A binder to this site on the PemK-like, MazF-like toxin of a type II toxin-antitoxin system from Acetobacteraceae faces a mixed surface. Aromatic and aliphatic side chains lie among positively charged arginines and exposed backbone, so nonpolar area must be covered without leaving polar groups unpaired. None of the binders here has been made or tested; all structures and outcomes are computed.

Target sequence: MRAVFEPGTVLHYPYLWHWQDAQGETEGRKDRPVAVAVLFVGRDGQDYVLLLPLTTQKPAEGRQAIEIPATEKPRAALDQNRSQWLMLDEYNLDPVKGSYYLRQSAVTGQFSKAFMQTVLEQFRSLFPQARRVARHP

Starting nanobody: QVQLVESGGGMVQPGGSLRLSCAASGFTFSDYDMSWVRRAPGKGPEWVSYILWISDLKLYADSVKGRFTISRDNAKNTLYLQMNSLKPEDTALYYCARHNEDGGTPAYWGQGTQVTVSS

Predicted starting complex, target first:
């Protein structure tokens, strides 16, 4: 189970944007591609993932994102003809075991290690300010 | 009411060590991510280190990685920063800071404790 959700894994997920959570939404409006940024073990002994959302909408001014290189799109089963961004200033947090939303069957691909190194360097510097939506109970 | 009280600062020679403590009260300490933030004279806040509420996952600014260690004792409601191999550029007022449940920049800060690294 852990090996399926390693950093760089791309899957479809009912991502809940921070603004939606702040308004009381709980389910996410639709599945969208997300990337696993971090996999870690919590104090309860369970595995958790930090999930970053992908979007085809150009990020608004002030948002932190990295545009996905064209060479990475086939690896992640993404549309080659559309610009896409990985948002770095918010994430969903979900336990791996027993998650209602996280499904192994929804995995579509994986970003390269080189691209993920770039992503994680930027995300680490932004993480102290990033917004979190916890999806675990 | 949220209170964060830092201590353990002082003067130390380059290469020395200090251990900062932050006593937390007025909230359930174990439910919150915590950070150390520093402010050198004439400069804005610089994030130093971060510790998640749910794990021992710890993050450090590149300038302190390998020299500083953040830790927390949830039973004592206390956050720590062990600072080794101190350099003059580490001179700053060090703040304990609590993040909100949804993350973001810290909402609550202590008064700070001064660290001065000088020959």
């Amino acid at each position: 189970m852990r090996a399926v959700f390693e950093p760089g894994t791309v899957l479809h997920y009912p991502y809940l944007w921070h603004w939606q959570d702040a308004q009381g939404e709980t389910e996410g409006r639709k599945d969208r591609p997300v990337a696993v940024a971090v996999l870690f073990v919590g104090r309860d002994g369970q595995d958790y993932v930090l999930l970053l959302p992908l979007t085809t909408q150009k990020p608004a001014e002030g948002r932190q994102a990295i545009e996905i290189p064209a060479t990475e799109k086939p690896r992640a089963a993404l549309d080659q003809n559309r610009s896409q961004w990985l948002m770095l200033d918010e994430y969903n947090l979900d336990p791996v075991k027993g998650s209602y939303y996280l499904r192994q069957s929804a995995v579509t691909g994986q970003f390269s290690k080189a691209f993920m190194q770039t992503v994680l360097e930027q995300f680490r510097s932004l993480f102290p300010q990033a917004r979190r939506v916890a999806r675990h109970p | 009411q949220v209170q964060l009280v830092e201590s353990g600062g002082g003067m130390v020679q380059p290469g020395g060590s200090l251990r900062l403590s932050c006593a937390a009260s007025g909230f359930t300490f174990s439910d919150y991510d915590m950070s150390w933030v520093r402010r050198a004279p004439g400069k804005g806040p610089e994030w130093v280190s971060y510790i998640l509420w749910i794990s021992d996952l710890k993050l450090y600014a590149d300038s302190v990685k390998g020299r500083f260690t953040i830790s927390r004792d949830n039973a004592k409601n206390t956050l720590y920063l062990q600072m080794n191999s101190l350099k003059p550029e580490d001179t700053a007022l060090y703040y304990c800071a609590r993040h909100n449940e949804d993350g973001g920049t810290p909402a609550y800060w202590g008064q700070g404790t001064q660290v001065t690294v000088s020959s």

Residues are numbered sequentially along each chain, not by an antibody scheme. Initially, the binder's CDR2 loop rests against target F40, R43 and F127, its CDR3 runs along target P128 to R132, and D33 of CDR1 forms a salt bridge with target R132.

## Step 1: Y50->L/G104->K

Against the starting design, the Y50->L/G104->K variant loses heavily on predicted affinity. Binder Y50 in CDR2 normally lies against target F127 and P128, while G104 in CDR3 shares a backbone hydrogen bond with target A130. The variant cannot be placed reliably, and either the missing ring or the added lysine could be responsible.

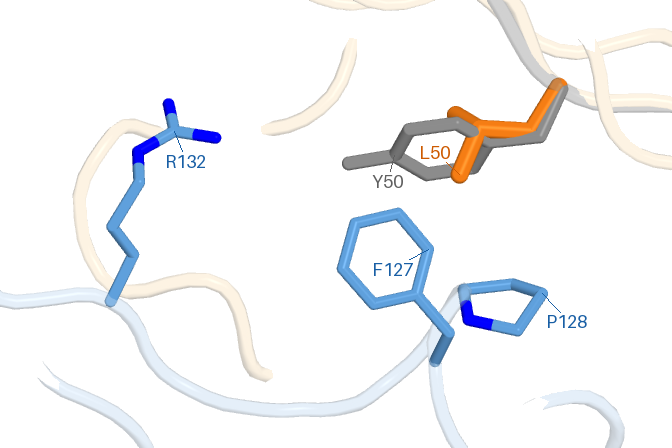
Y50->L, overlaid on the earlier design's pose, with the old side chain gray, the new one orange and target F127, P128 and R132 blue. These views use one predicted model apiece and draw its polar contacts as dashes; only those that persist from model to model count as bonds in the text.

## Step 2: I54->L/T105->R

I54->L/T105->R moves predicted binding essentially nowhere, and the starting design stays. In CDR2, leucine preserves the packing against target F40 and Y48 and the backbone bond to R43, and also reaches L93. In CDR3, arginine touches target Q129 as threonine did. Binder S30 gains a hydrogen bond to target R43, but S55 and D56 lose their polar links to it, and L52 leaves target F127. The gains and losses may cancel.

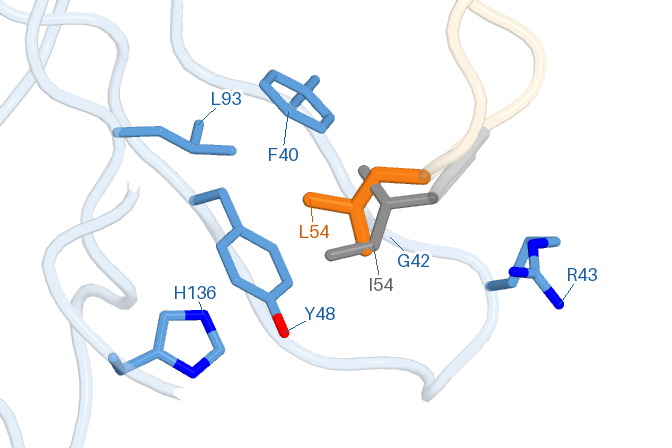
I54->L among target F40, R43, Y48 and L93.

## Step 3: L59->V

L59->V is predicted to favor complex formation and is carried forward. At this CDR2 position, valine retains leucine's contacts with target helix residues R124 and F127 and adds neighboring P128. The shorter side chain may let the surfaces settle closer together.

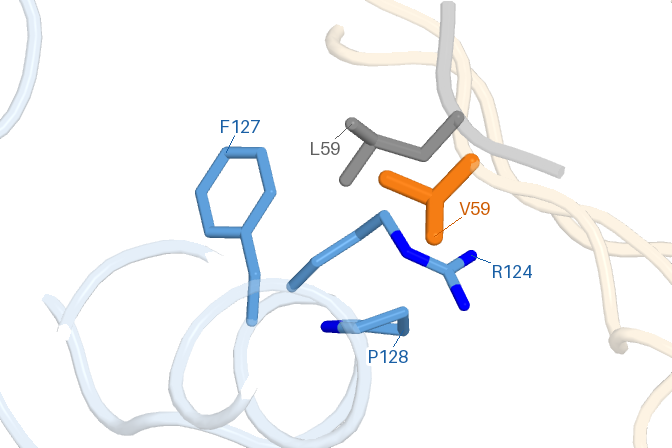
L59->V beside target R124, F127 and P128.

## Step 4: G104->D

With G104->D, modelled binding is greatly diminished. The glycine backbone pairs with target A130, whereas the aspartate variant finds no dependable binding position. An acid might seem suited to nearby target R131, but any attraction apparently fails to repay the cost of replacing glycine.

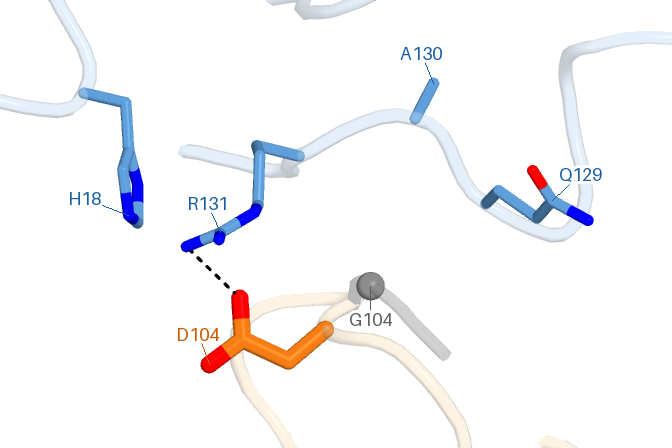
G104->D near target H18, Q129, A130 and R131.

## Step 5: G104->S

The G104->S variant, modelled with the target, appears to be a far weaker binder. Serine is small and neutral, yet the arrangement that joins binder G104 to target A130 gives way to an uncertain complex. This suggests a need for glycine's minimal size or its unusual backbone freedom.

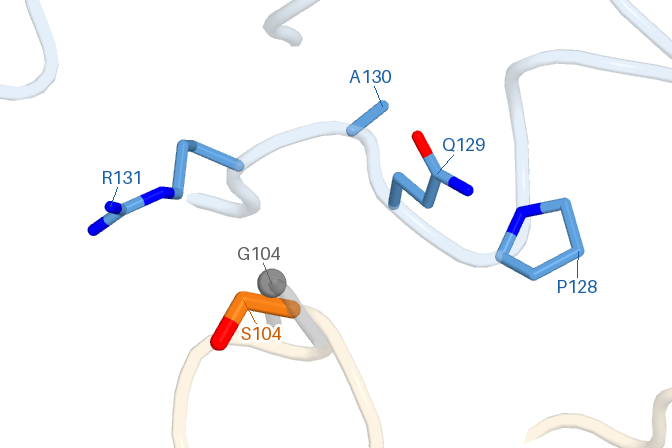
G104->S alongside target P128 to R131.

## Step 6: S55->R

Against the best design so far, S55->R loses by a wide margin on predicted affinity. Both side chains touch target F40 from CDR2, but with arginine present, binder L57 loses its own contact with that ring. Disturbed packing is a plausible cause, as is positive charge brought near target R43.

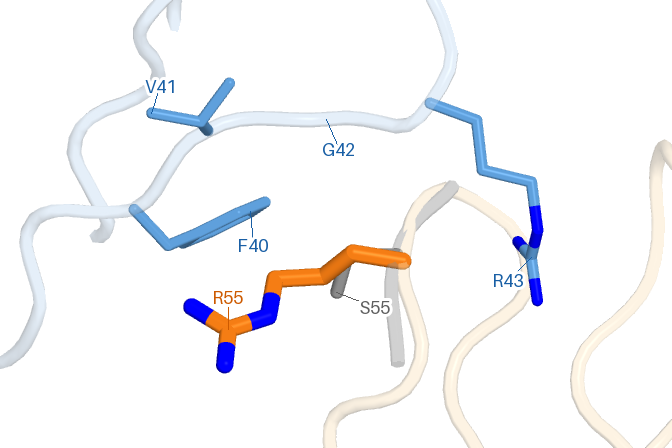
S55->R beside target F40 to R43.

## Step 7: E101->Y/G104->Q

E101->Y/G104->Q pushes computed binding sharply downward. Beforehand, these CDR3 residues make backbone hydrogen bonds with target R132 and A130, respectively; afterward, no trustworthy complex emerges. Losing glycine could suffice, given steps 4 and 5, so the effect of tyrosine remains unknown.

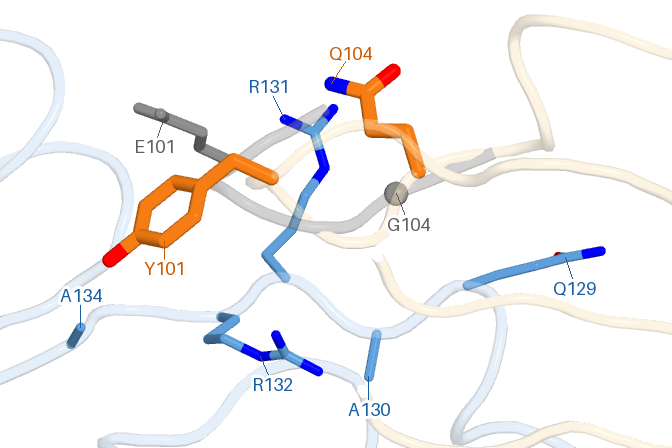
E101->Y/G104->Q with target Q129 to R132.

## Step 8: I54->W/D102->E

I54->W/D102->E is expected to strongly disfavor complex formation. Binder I54 fits against target F40 and Y48. In CDR3, D102 hydrogen-bonds to target H18, forms a salt bridge with R131 and pairs its backbone with that of R132. The variant's placement is unresolved. Tryptophan may be too bulky, or the longer acid may misalign the polar contacts, but the swaps cannot be judged separately.

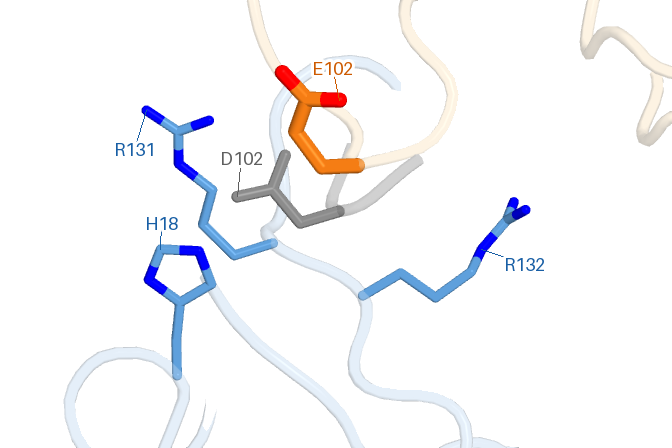
D102->E with target H18, R131 and R132.

## Step 9: G104->T

The swap here is G104->T, and predicted binding is much reduced by it. Threonine touches target R131, but the backbone bond to A130 disappears. Binder L52, W53 and V59 also lose their packing against target F127, R132 and P128, respectively, although H99 gains packing on P128. Accommodating this side chain seems to unsettle the interface as far away as CDR2.

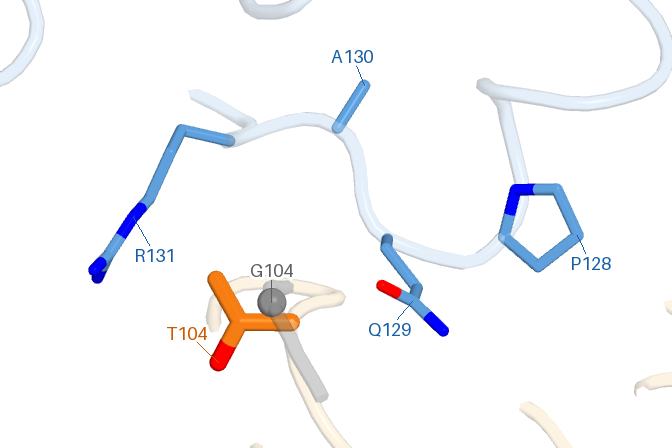
G104->T alongside target P128 to R131.

## Step 10: D33->Q/W53->Q

Modelled in complex, the D33->Q/W53->Q variant looks like a much weaker binder. It gives up the charge that pairs binder D33 with target R132, along with the CDR2 ring that covers target L93 and R132. No reliable arrangement results, and either loss around that arginine might account for it.

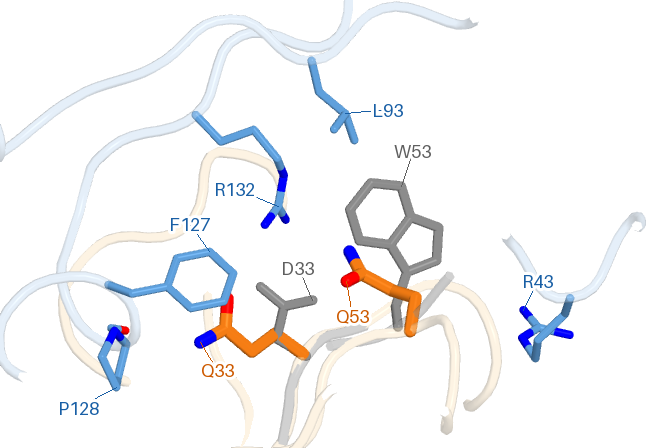
D33->Q/W53->Q, overlaid on the earlier design's pose, near target R43, L93 and R132.

## Step 11: W53->I

Compared with the best design so far, W53->I falls far behind on computed affinity. Binder W53 rests on target L93 and R132 and makes a backbone hydrogen bond with R43; the isoleucine variant has no well-defined fit. Hydrophobicity alone appears insufficient, perhaps because a branched chain cannot offer arginine the flat face of a ring.

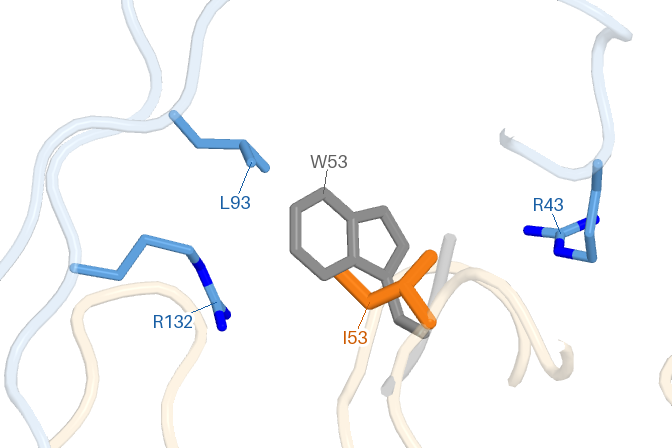
W53->I, overlaid on the earlier design's pose, with target R43, L93 and R132.

## Step 12: G104->F

G104->F drives predicted binding steeply downward. A large ring now occupies the position where the binder's backbone meets target A130, and the complex can no longer be modelled with confidence. As with smaller replacements, crowding or backbone strain is the likely explanation.

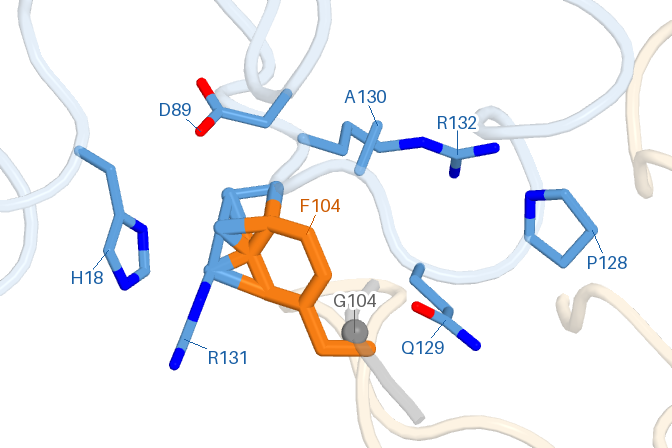
G104->F near target H18, D89 and P128 to R132.

## Step 13: W53->F

W53->F likely favors complex formation, according to the prediction, and is kept. Phenylalanine maintains the backbone bond with target R43 and the packing on L93 and R132. Set beside isoleucine, it supports a preference for an aromatic ring, though the unchanged contacts do not explain its advantage over tryptophan.

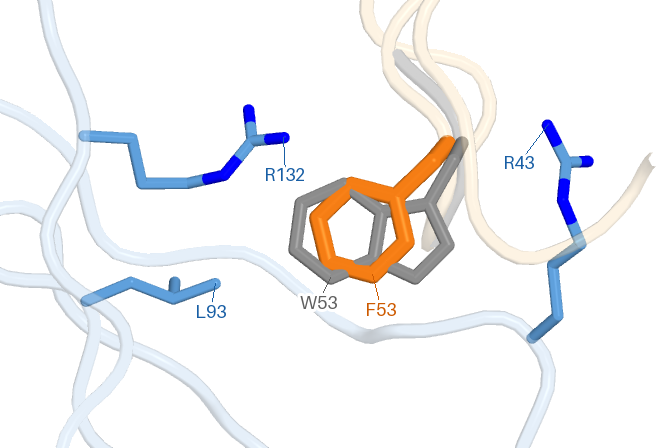
W53->F with target R43, L93 and R132.

## Step 14: L52->Y

With L52->Y, modelled binding is enhanced, and the swap joins the best design so far. In CDR2, tyrosine keeps leucine's contacts with target F40 and F127, extends to Y91 and R132, and hydrogen-bonds to Y91. A backbone bond to target R43 is lost. A ring with a polar tip seems well matched to this partly aromatic, partly polar patch.

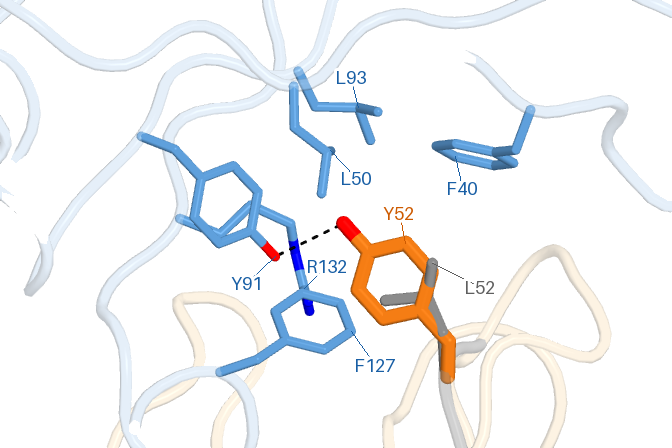
L52->Y among target F40, Y91, F127 and R132.

## Step 15: K58->M/E101->K

The K58->M/E101->K variant, as modelled, appears to be a stronger binder, and both swaps are retained. Binder position 58 in CDR2 has no persistent target contact before or after, and position 101 keeps its backbone bond with target R132. The contacts therefore leave the gain unexplained, and neither swap can be credited alone.

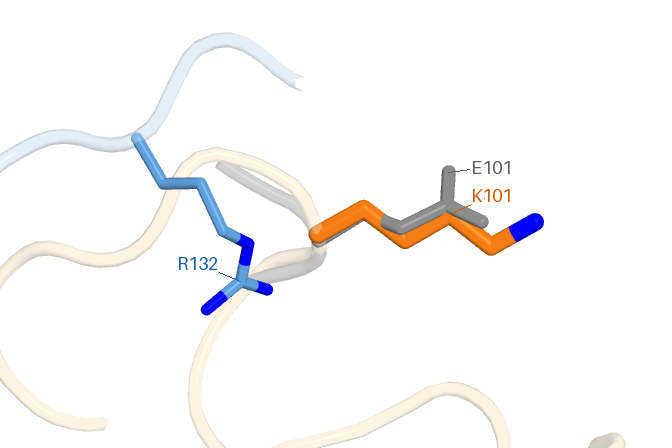
E101->K beside target R132.

## Step 16: K101->D

Against the best design so far, K101->D loses badly on predicted affinity. The backbone hydrogen bond with target R132 dwindles to a glancing contact, despite aspartate's complementary charge. Since glutamate and lysine both support that bond, side-chain length or backbone preference probably matters more to it than charge.

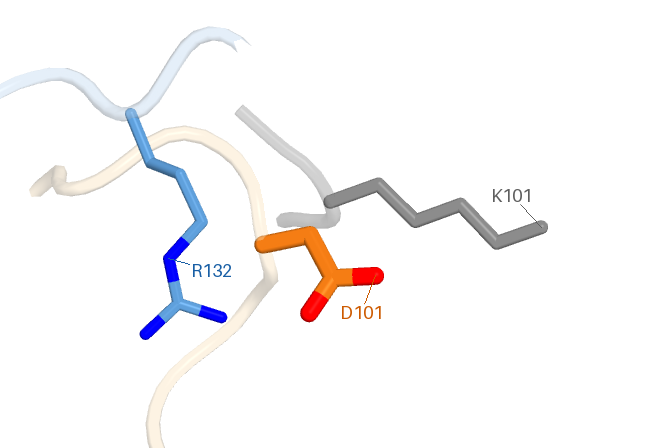
K101->D beside target R132.

## What the site asks of a binder

The best design overall comes from step 15 and carries L52->Y/W53->F/K58->M/L59->V/E101->K. It is predicted to bind far better than the starting nanobody.

Final sequence: QVQLVESGGGMVQPGGSLRLSCAASGFTFSDYDMSWVRRAPGKGPEWVSYIYFISDLMVYADSVKGRFTISRDNAKNTLYLQMNSLKPEDTALYYCARHNKDGGTPAYWGQGTQVTVSS

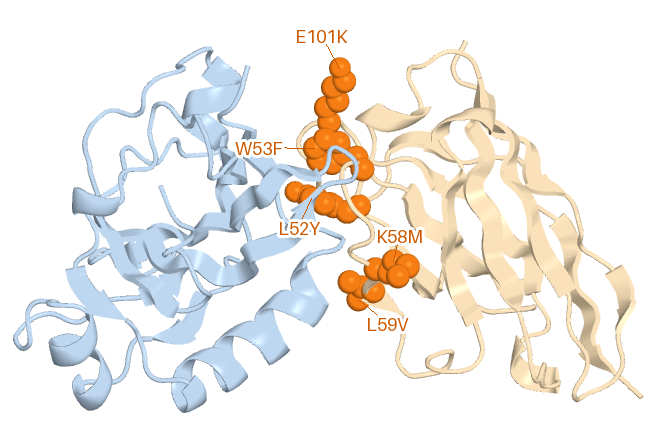
The whole final complex, with the target pale blue, the binder pale orange and the side chains that differ from the start as orange spheres.

The predictions favor a CDR2 that covers the target's nonpolar surface with closely fitted side chains: tyrosine at 52 to reach target Y91, phenylalanine at 53 against L93 and R132, and compact valine at 59 beside R124 and P128. Binder W47, Y50, I54 and L57 complete the packing. Binder acids D33, D56 and D102 pair with target R132, R43 and R131, respectively, although their individual contributions are not isolated.

In CDR3, the predictions favor preserving the backbone bonds to target A130 and R132, with glycine at 104 and a long side chain such as lysine at 101. They argue against replacing G104, even with serine, and against isoleucine at 53 or arginine at 55. They also discourage adding aspartate at 101 or 104 merely because a target arginine is close: along this stretch, backbone fit appears to come before charge.